# Side chains at the interface of a minibinder and UPF0250 protein CBE42_06990

The target is UPF0250 protein CBE42_06990, from Gammaproteobacteria.

Target sequence: MNTENESLIDFPCDFPIKVIGKSDSDIDEHVVGILLKYVSTIYEGAVRSRRSKNGNYVALTITIKVTSQTQLDQIYQALGASDRVVMIL

Starting minibinder: NASISRAIRRLLEEYPGLTERLIRRARSRRALGRLRQLLRALEAELERRAYPQVTTEEDKEFVREQLEEAVRMAQ

All structures here are computed, so every effect on binding is a prediction rather than a measurement.

## Helix 2 and the target's N-terminal region

The first mutant makes three substitutions in the binder: G to S at position 33, A to V at 41 and V to K at 54. G33 grazes target L8 and I9, A41 rests on target Y76, and V54 lies against target Y57. Predicted affinity falls, and the starting sequence remains the working design. No reliable binding arrangement emerges. Each new side chain is larger, so crowding is plausible, but no single substitution can be blamed.

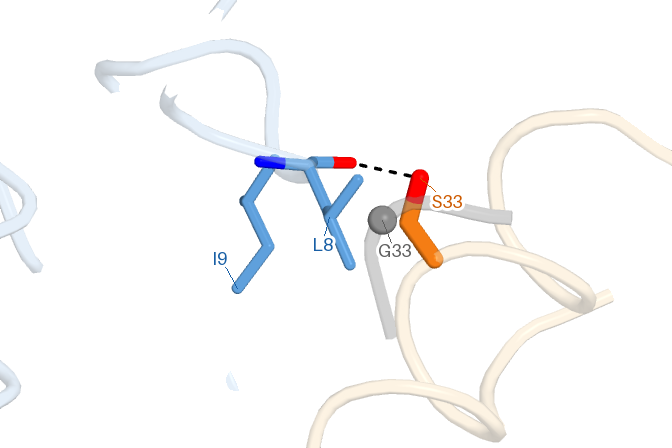
G to S at position 33 near target L8 and I9, with the old side chain gray, the new one orange and target residues blue. Each close-up shows one of several predicted models, with close polar atoms joined by dashes; the description keeps to bonds found in a majority of the models.

Next come R to N at position 29, R to Q at 40 and E to L at 58. R29 holds target L8 and forms a salt bridge with target D10, R40 pairs with target D73, and E58 brushes target K53 and N54. The modelled interface deteriorates, with no dependable placement of the binder. Neutral amides cannot replace two salt bridges, which is a likely cost.

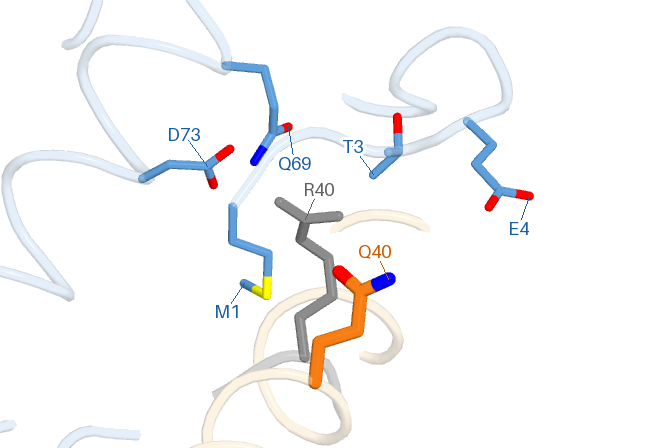
R to Q at position 40, with target Q69 and D73.

E to L at position 45 replaces a side chain that only skims target V86. Predicted affinity holds steady, and the working design keeps E45. The leucine reaches target M87, while binder Q37 loses contact with target F15, so gain and loss may cancel.

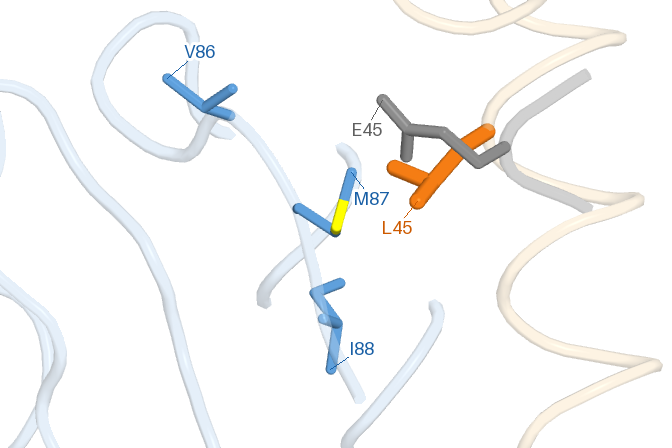
E to L at position 45, beside target V86, M87 and I88.

## Helix 3 and the region around target Y57

D to L at position 59 removes an aspartate that hydrogen-bonds to target N54 and N56 and touches target Y57. The modelled interface improves, and this mutant becomes the working design. L59 lies against target Y57 and V86, and neighbouring E58 now hydrogen-bonds to target S52 and the backbone of target N54. Binder Q53 and V54 release Y57. The new nonpolar contact and the engagement of E58 apparently outweigh the losses.

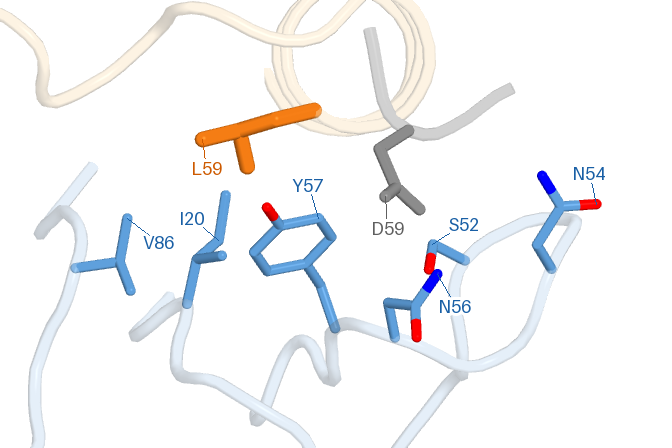
D to L at position 59, among target N54, N56, Y57 and V86.

The next mutant combines A to P at position 2, which has no persistent target contact, with L to A at 32, which grazes target L8. Predicted affinity falls sharply. P2 and A32 do much as their predecessors did, and although binder R34 loses a hydrogen bond to the backbone of target L89, other contacts appear. The contacts do not explain so large a drop; the binder's own fold may suffer.

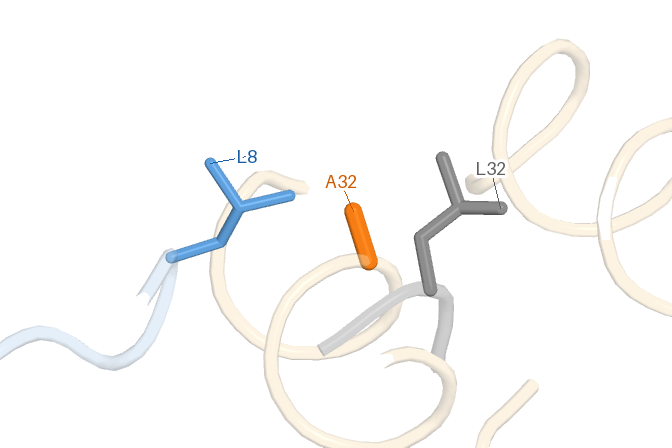
L to A at position 32, next to target L8.

E to I at position 58 alters a residue that now hydrogen-bonds to target S52 and N56 and to the backbone from target N54 to N56. The modelled interface deteriorates severely, and the binder has no reliable position. Isoleucine cannot form side-chain hydrogen bonds, so the design carrying L59 probably depends on this polar network.

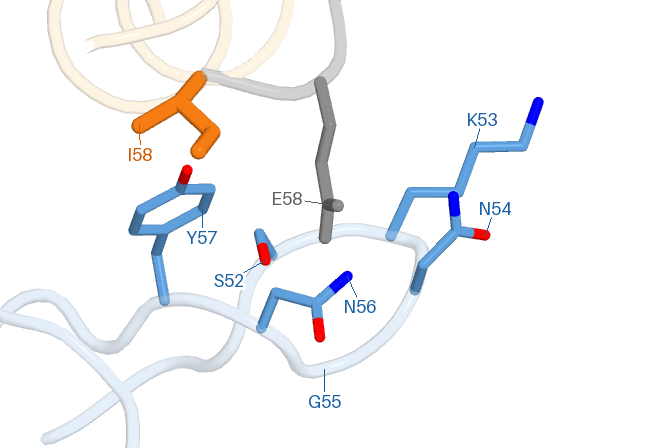
E to I at position 58, laid onto the earlier design's pose beside target S52 to Y57.

Another mutant has Q to M at position 37, E to P at 58 and Q to F at 66. Q37 sits among target I9, F15, L72 and Y76 and hydrogen-bonds to target Q69. E58 holds the same polar network, and Q66 hydrogen-bonds to target K18 while touching target I20 and A59. Predicted affinity falls steeply, leaving no trustworthy complex. All three substitutions remove hydrogen-bonding groups, and the loss of E58 could be enough by itself.

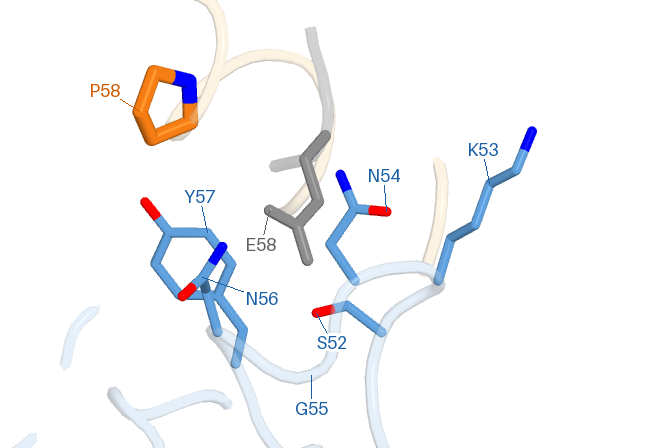
E to P at position 58, superposed on the earlier design's pose with target S52 to Y57.

T to S at position 56 trims a methyl group from a loop residue at the fringe of target Y57. The modelled interface is essentially unchanged, and T56 stays. Serine makes the same faint contact, suggesting that the methyl contributes little.

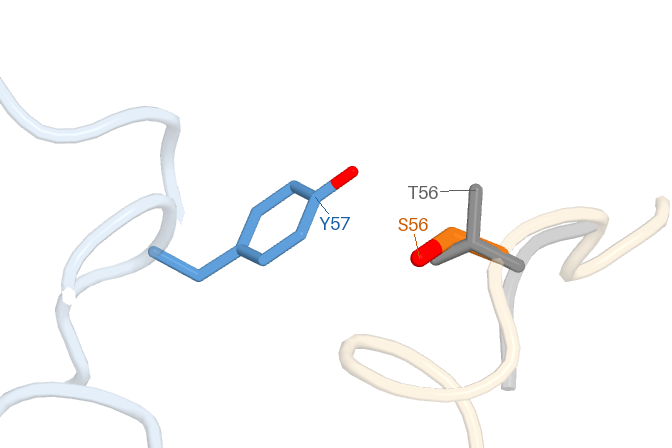
T to S at position 56, near target Y57.

Now G to R at position 17 and K to M at 60, both without lasting target contacts, accompany L to D at 59, where leucine touches target Y57 and V86. Predicted affinity rises greatly, and all three enter the working design. D59 recovers its hydrogen bonds to target N54 and N56, while R17 and M60 stay off the target. Elsewhere, binder L12 meets target M87, A41 meets target L89, and R34 shifts its hydrogen bonding to the backbone of target D14.

Because D59 merely restores the starting residue, the advantage over the start belongs to R17, M60 or both. They may steady the binder's fold, since glycine, for one, is a poor helix former.

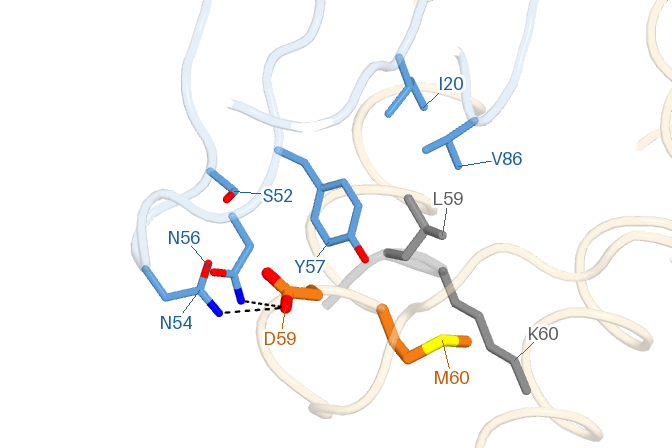
L to D at position 59 and K to M at 60, with target N54, N56, Y57 and V86.

## The helices around target F15 and L89

This mutant carries R to D at position 17, L to E at 18 and R to A at 34. Only R34 engages the target, lying on F15 and bonding to the backbone of D14. The modelled interface deteriorates badly, and no convincing complex forms. Alanine can supply neither contact, and two new acidic residues might also disturb helix 1.

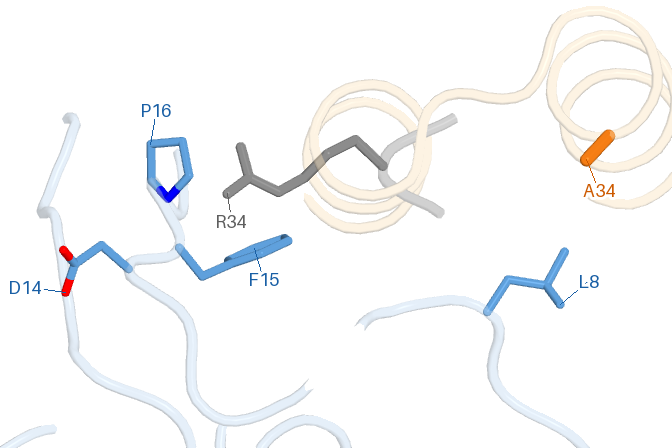
R to A at position 34, placed on the earlier design's pose near target D14, F15 and P16.

Q to E at position 53, E to R at 58 and L to M at 67 are tested together. Q53 makes a backbone hydrogen bond to target Y57, E58 again only brushes target K53 and N54, and L67 rests on target L89. The result is a large fall in predicted affinity. E53 loses its hold, R58 touches target N54, and M67 keeps L89. Binder L12 also leaves target M87. With target K53 nearby, the charge reversal at 58 is one suspect.

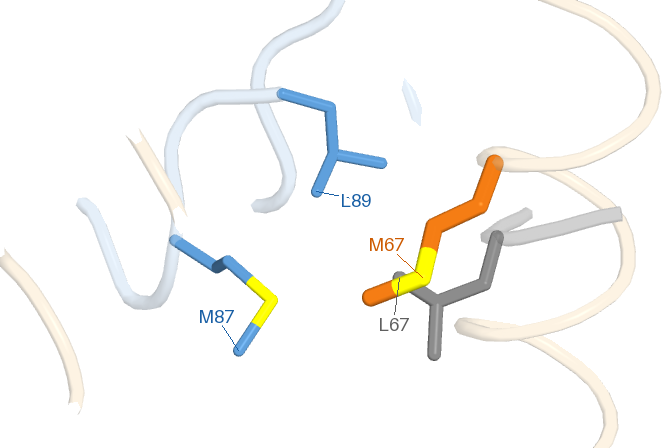
L to M at position 67, with target M87 and L89.

L to R at position 32 and L to I at 67 replace leucines that touch target L8 and L89, respectively. Predicted affinity is about level, so neither is adopted. R32 still lies on L8, presumably through its aliphatic stem, and I67 touches target M87 as well as L89. Both appear to preserve the nonpolar contact.

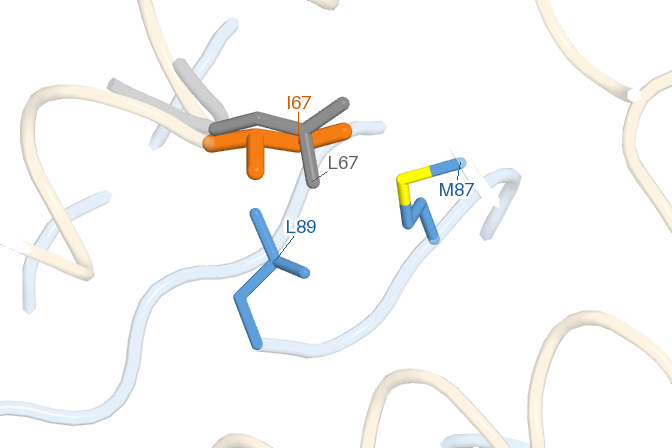
I in place of L at position 67, beside target M87 and L89.

The following mutant has G to L at position 33, E to F at 45 and D to H at 59. G33 is close to target L8 and I9, E45 now touches target M87 and bonds to the backbone of target I88, and D59 bonds to target N54 and N56. The modelled interface deteriorates markedly, with no credible docking. Added bulk and lost hydrogen bonds could both contribute.

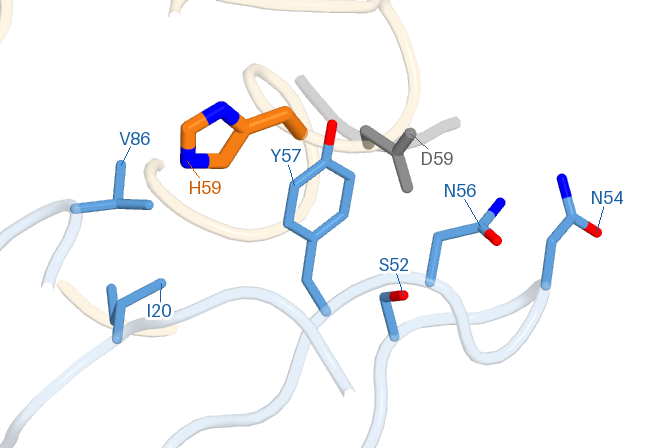
D to H at position 59, with target N54, N56 and Y57.

A to L at position 41 enlarges a residue touching target Y76 and L89, while D to Y at 59 replaces the partner of target N54 and N56. Predicted affinity falls a long way. L41 adds target M1, and Y59 lies on target Y57 and V86, much as leucine did. However, binder L12, R34 and Q37 lose contacts with target M87, D14 and I9, respectively. The larger side chains may be nudging the binder out of place.

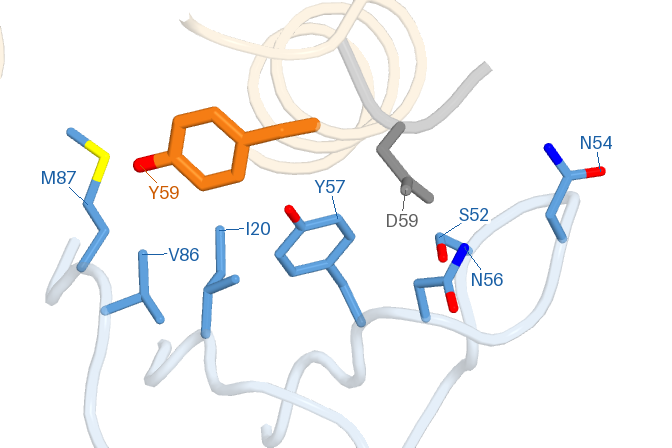
D to Y at position 59, near target N54, N56, Y57 and V86.

## The loop between helices 2 and 3 and its flanks

P to A at position 16 and P to A at 52 remove two prolines: P16 stays clear of the target, and P52 skims target V86 and M87. The modelled interface improves, and the working design takes both. Neither alanine holds the target, but binder A50 now touches target V86, Q53 hydrogen-bonds to target K22, and Q37 regains target Y76. Releasing proline's backbone constraint may let the binder settle, though the two effects cannot be separated.

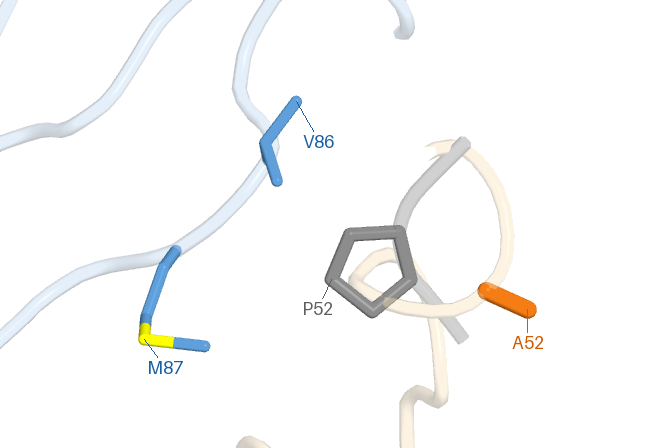
P to A at position 52, near target V86 and M87.

Q to R at position 53 is paired with E to D at 69. Q53 bonds to target K22 and Y57, and E69 forms a salt bridge with target K18. Predicted affinity scarcely moves, and the working design stands. R53 keeps Y57 but trades K22 for target D83, V85 and V86, while D69 preserves the salt bridge. The exchange seems roughly even.

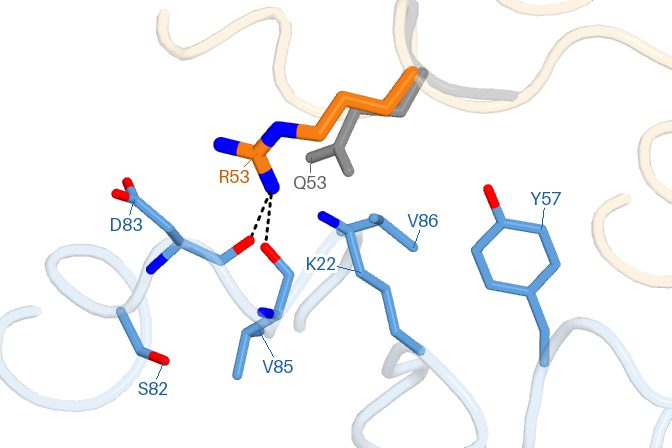
Q to R at position 53, among target K22, Y57, D83, V85 and V86.

L to I at position 38 and A to V at 50 alter residues touching target L89 and V86, respectively. The modelled interface is comparable, and neither is retained. I38 draws back from L89, V50 stays on V86, and binder Q53 loses its hydrogen bonds while R29 gains target L8. These modest nonpolar changes seem tolerable together.

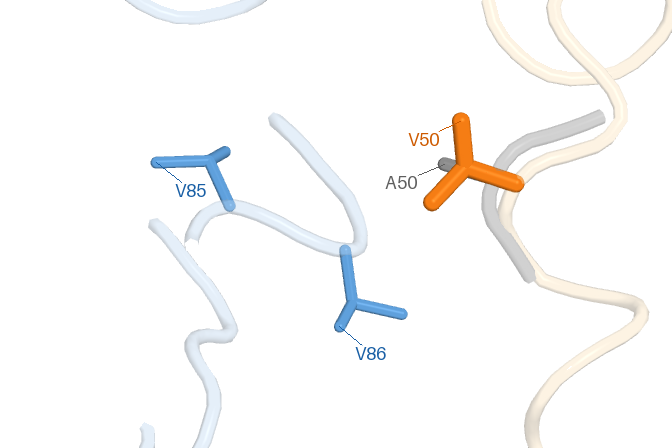
A to V at position 50, beside target V85 and V86.

E to R at position 45 comes with M to L at 73. E45 contacts target M87 and the backbone of target I88, while M73 lies on target P16 and T61. Predicted affinity falls. R45 keeps M87 but bonds to the backbone of target V86, and L73 exchanges T61 for target K18. Binder R48 loses its grip on target G80, V85 and V86, perhaps because the new arginine competes with it.

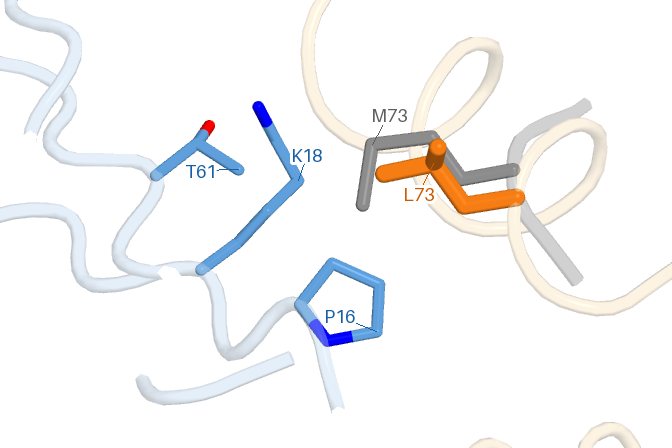
M to L at position 73, with target P16, K18 and T61.

E to R at position 58 returns, here with F to I at 62. E58 grazes target K53 and N54, whereas F62 spreads across target R50 to S52 and Y57 to A59. The modelled interface deteriorates greatly. R58 hardly reaches target N54, I62 retains only target S52, and binder D59 loses its bond to N54. Losing the broad aromatic ring is a likely cause, although R58 also appeared in an earlier unfavourable mutant.

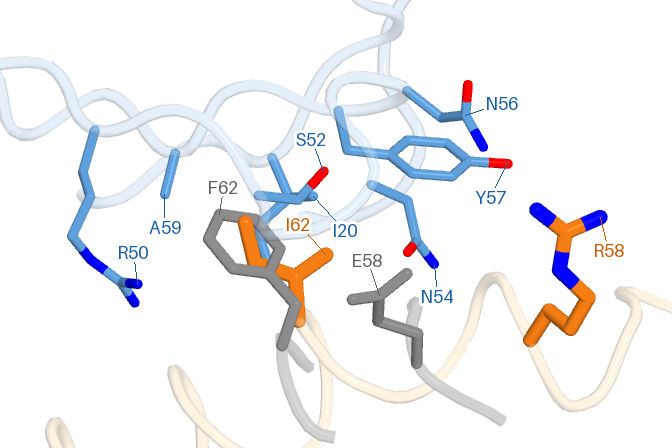
F to I at position 62 and E to R at 58, with target R50, S52, N54, Y57 and A59.

## What the target asks of a binder

The best design overall carries P to A at positions 16 and 52, G to R at 17 and K to M at 60. Its modelled interface is confidently placed, and its predicted affinity is far above the start's.

Best design: NASISRAIRRLLEEYARLTERLIRRARSRRALGRLRQLLRALEAELERRAYAQVTTEEDMEFVREQLEEAVRMAQ

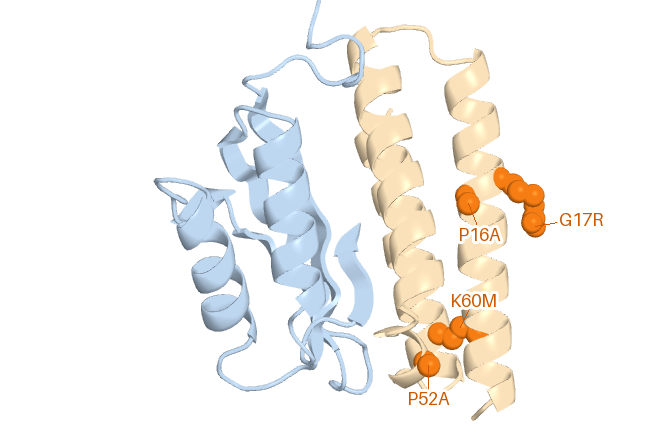
The whole final complex, with the target pale blue, the binder pale orange and side chains that differ from the start as orange spheres.

On helix 2, the predictions favor arginines at 29 and 40 opposite target D10 and D73, and at 34 and 48 against the target's backbone. Q37 combines packing around target F15 with a hydrogen bond. G33 and A41 are small, and E45 reaches the backbone of target I88.

On helix 3, they favor aromatic F62 across the target's strands, and Q66 and an acidic residue at 69 beside target K18. Nonpolar V63, L67 and M73, with L12 and L38 from the other helices, cover target M87, L89 and P16. Position 59 accepts aspartate or leucine, with leucine apparently relying on E58. Most of these preferences rest on modelled contacts and combined substitutions.

The predictions argue against replacing E58 with a nonpolar or positive residue, enlarging 33 or 41, shrinking 34 or 62, and removing the salt bridges on helix 2. They also favor attention to the binder's backbone and fold, since none of the four retained substitutions makes a steady target contact itself.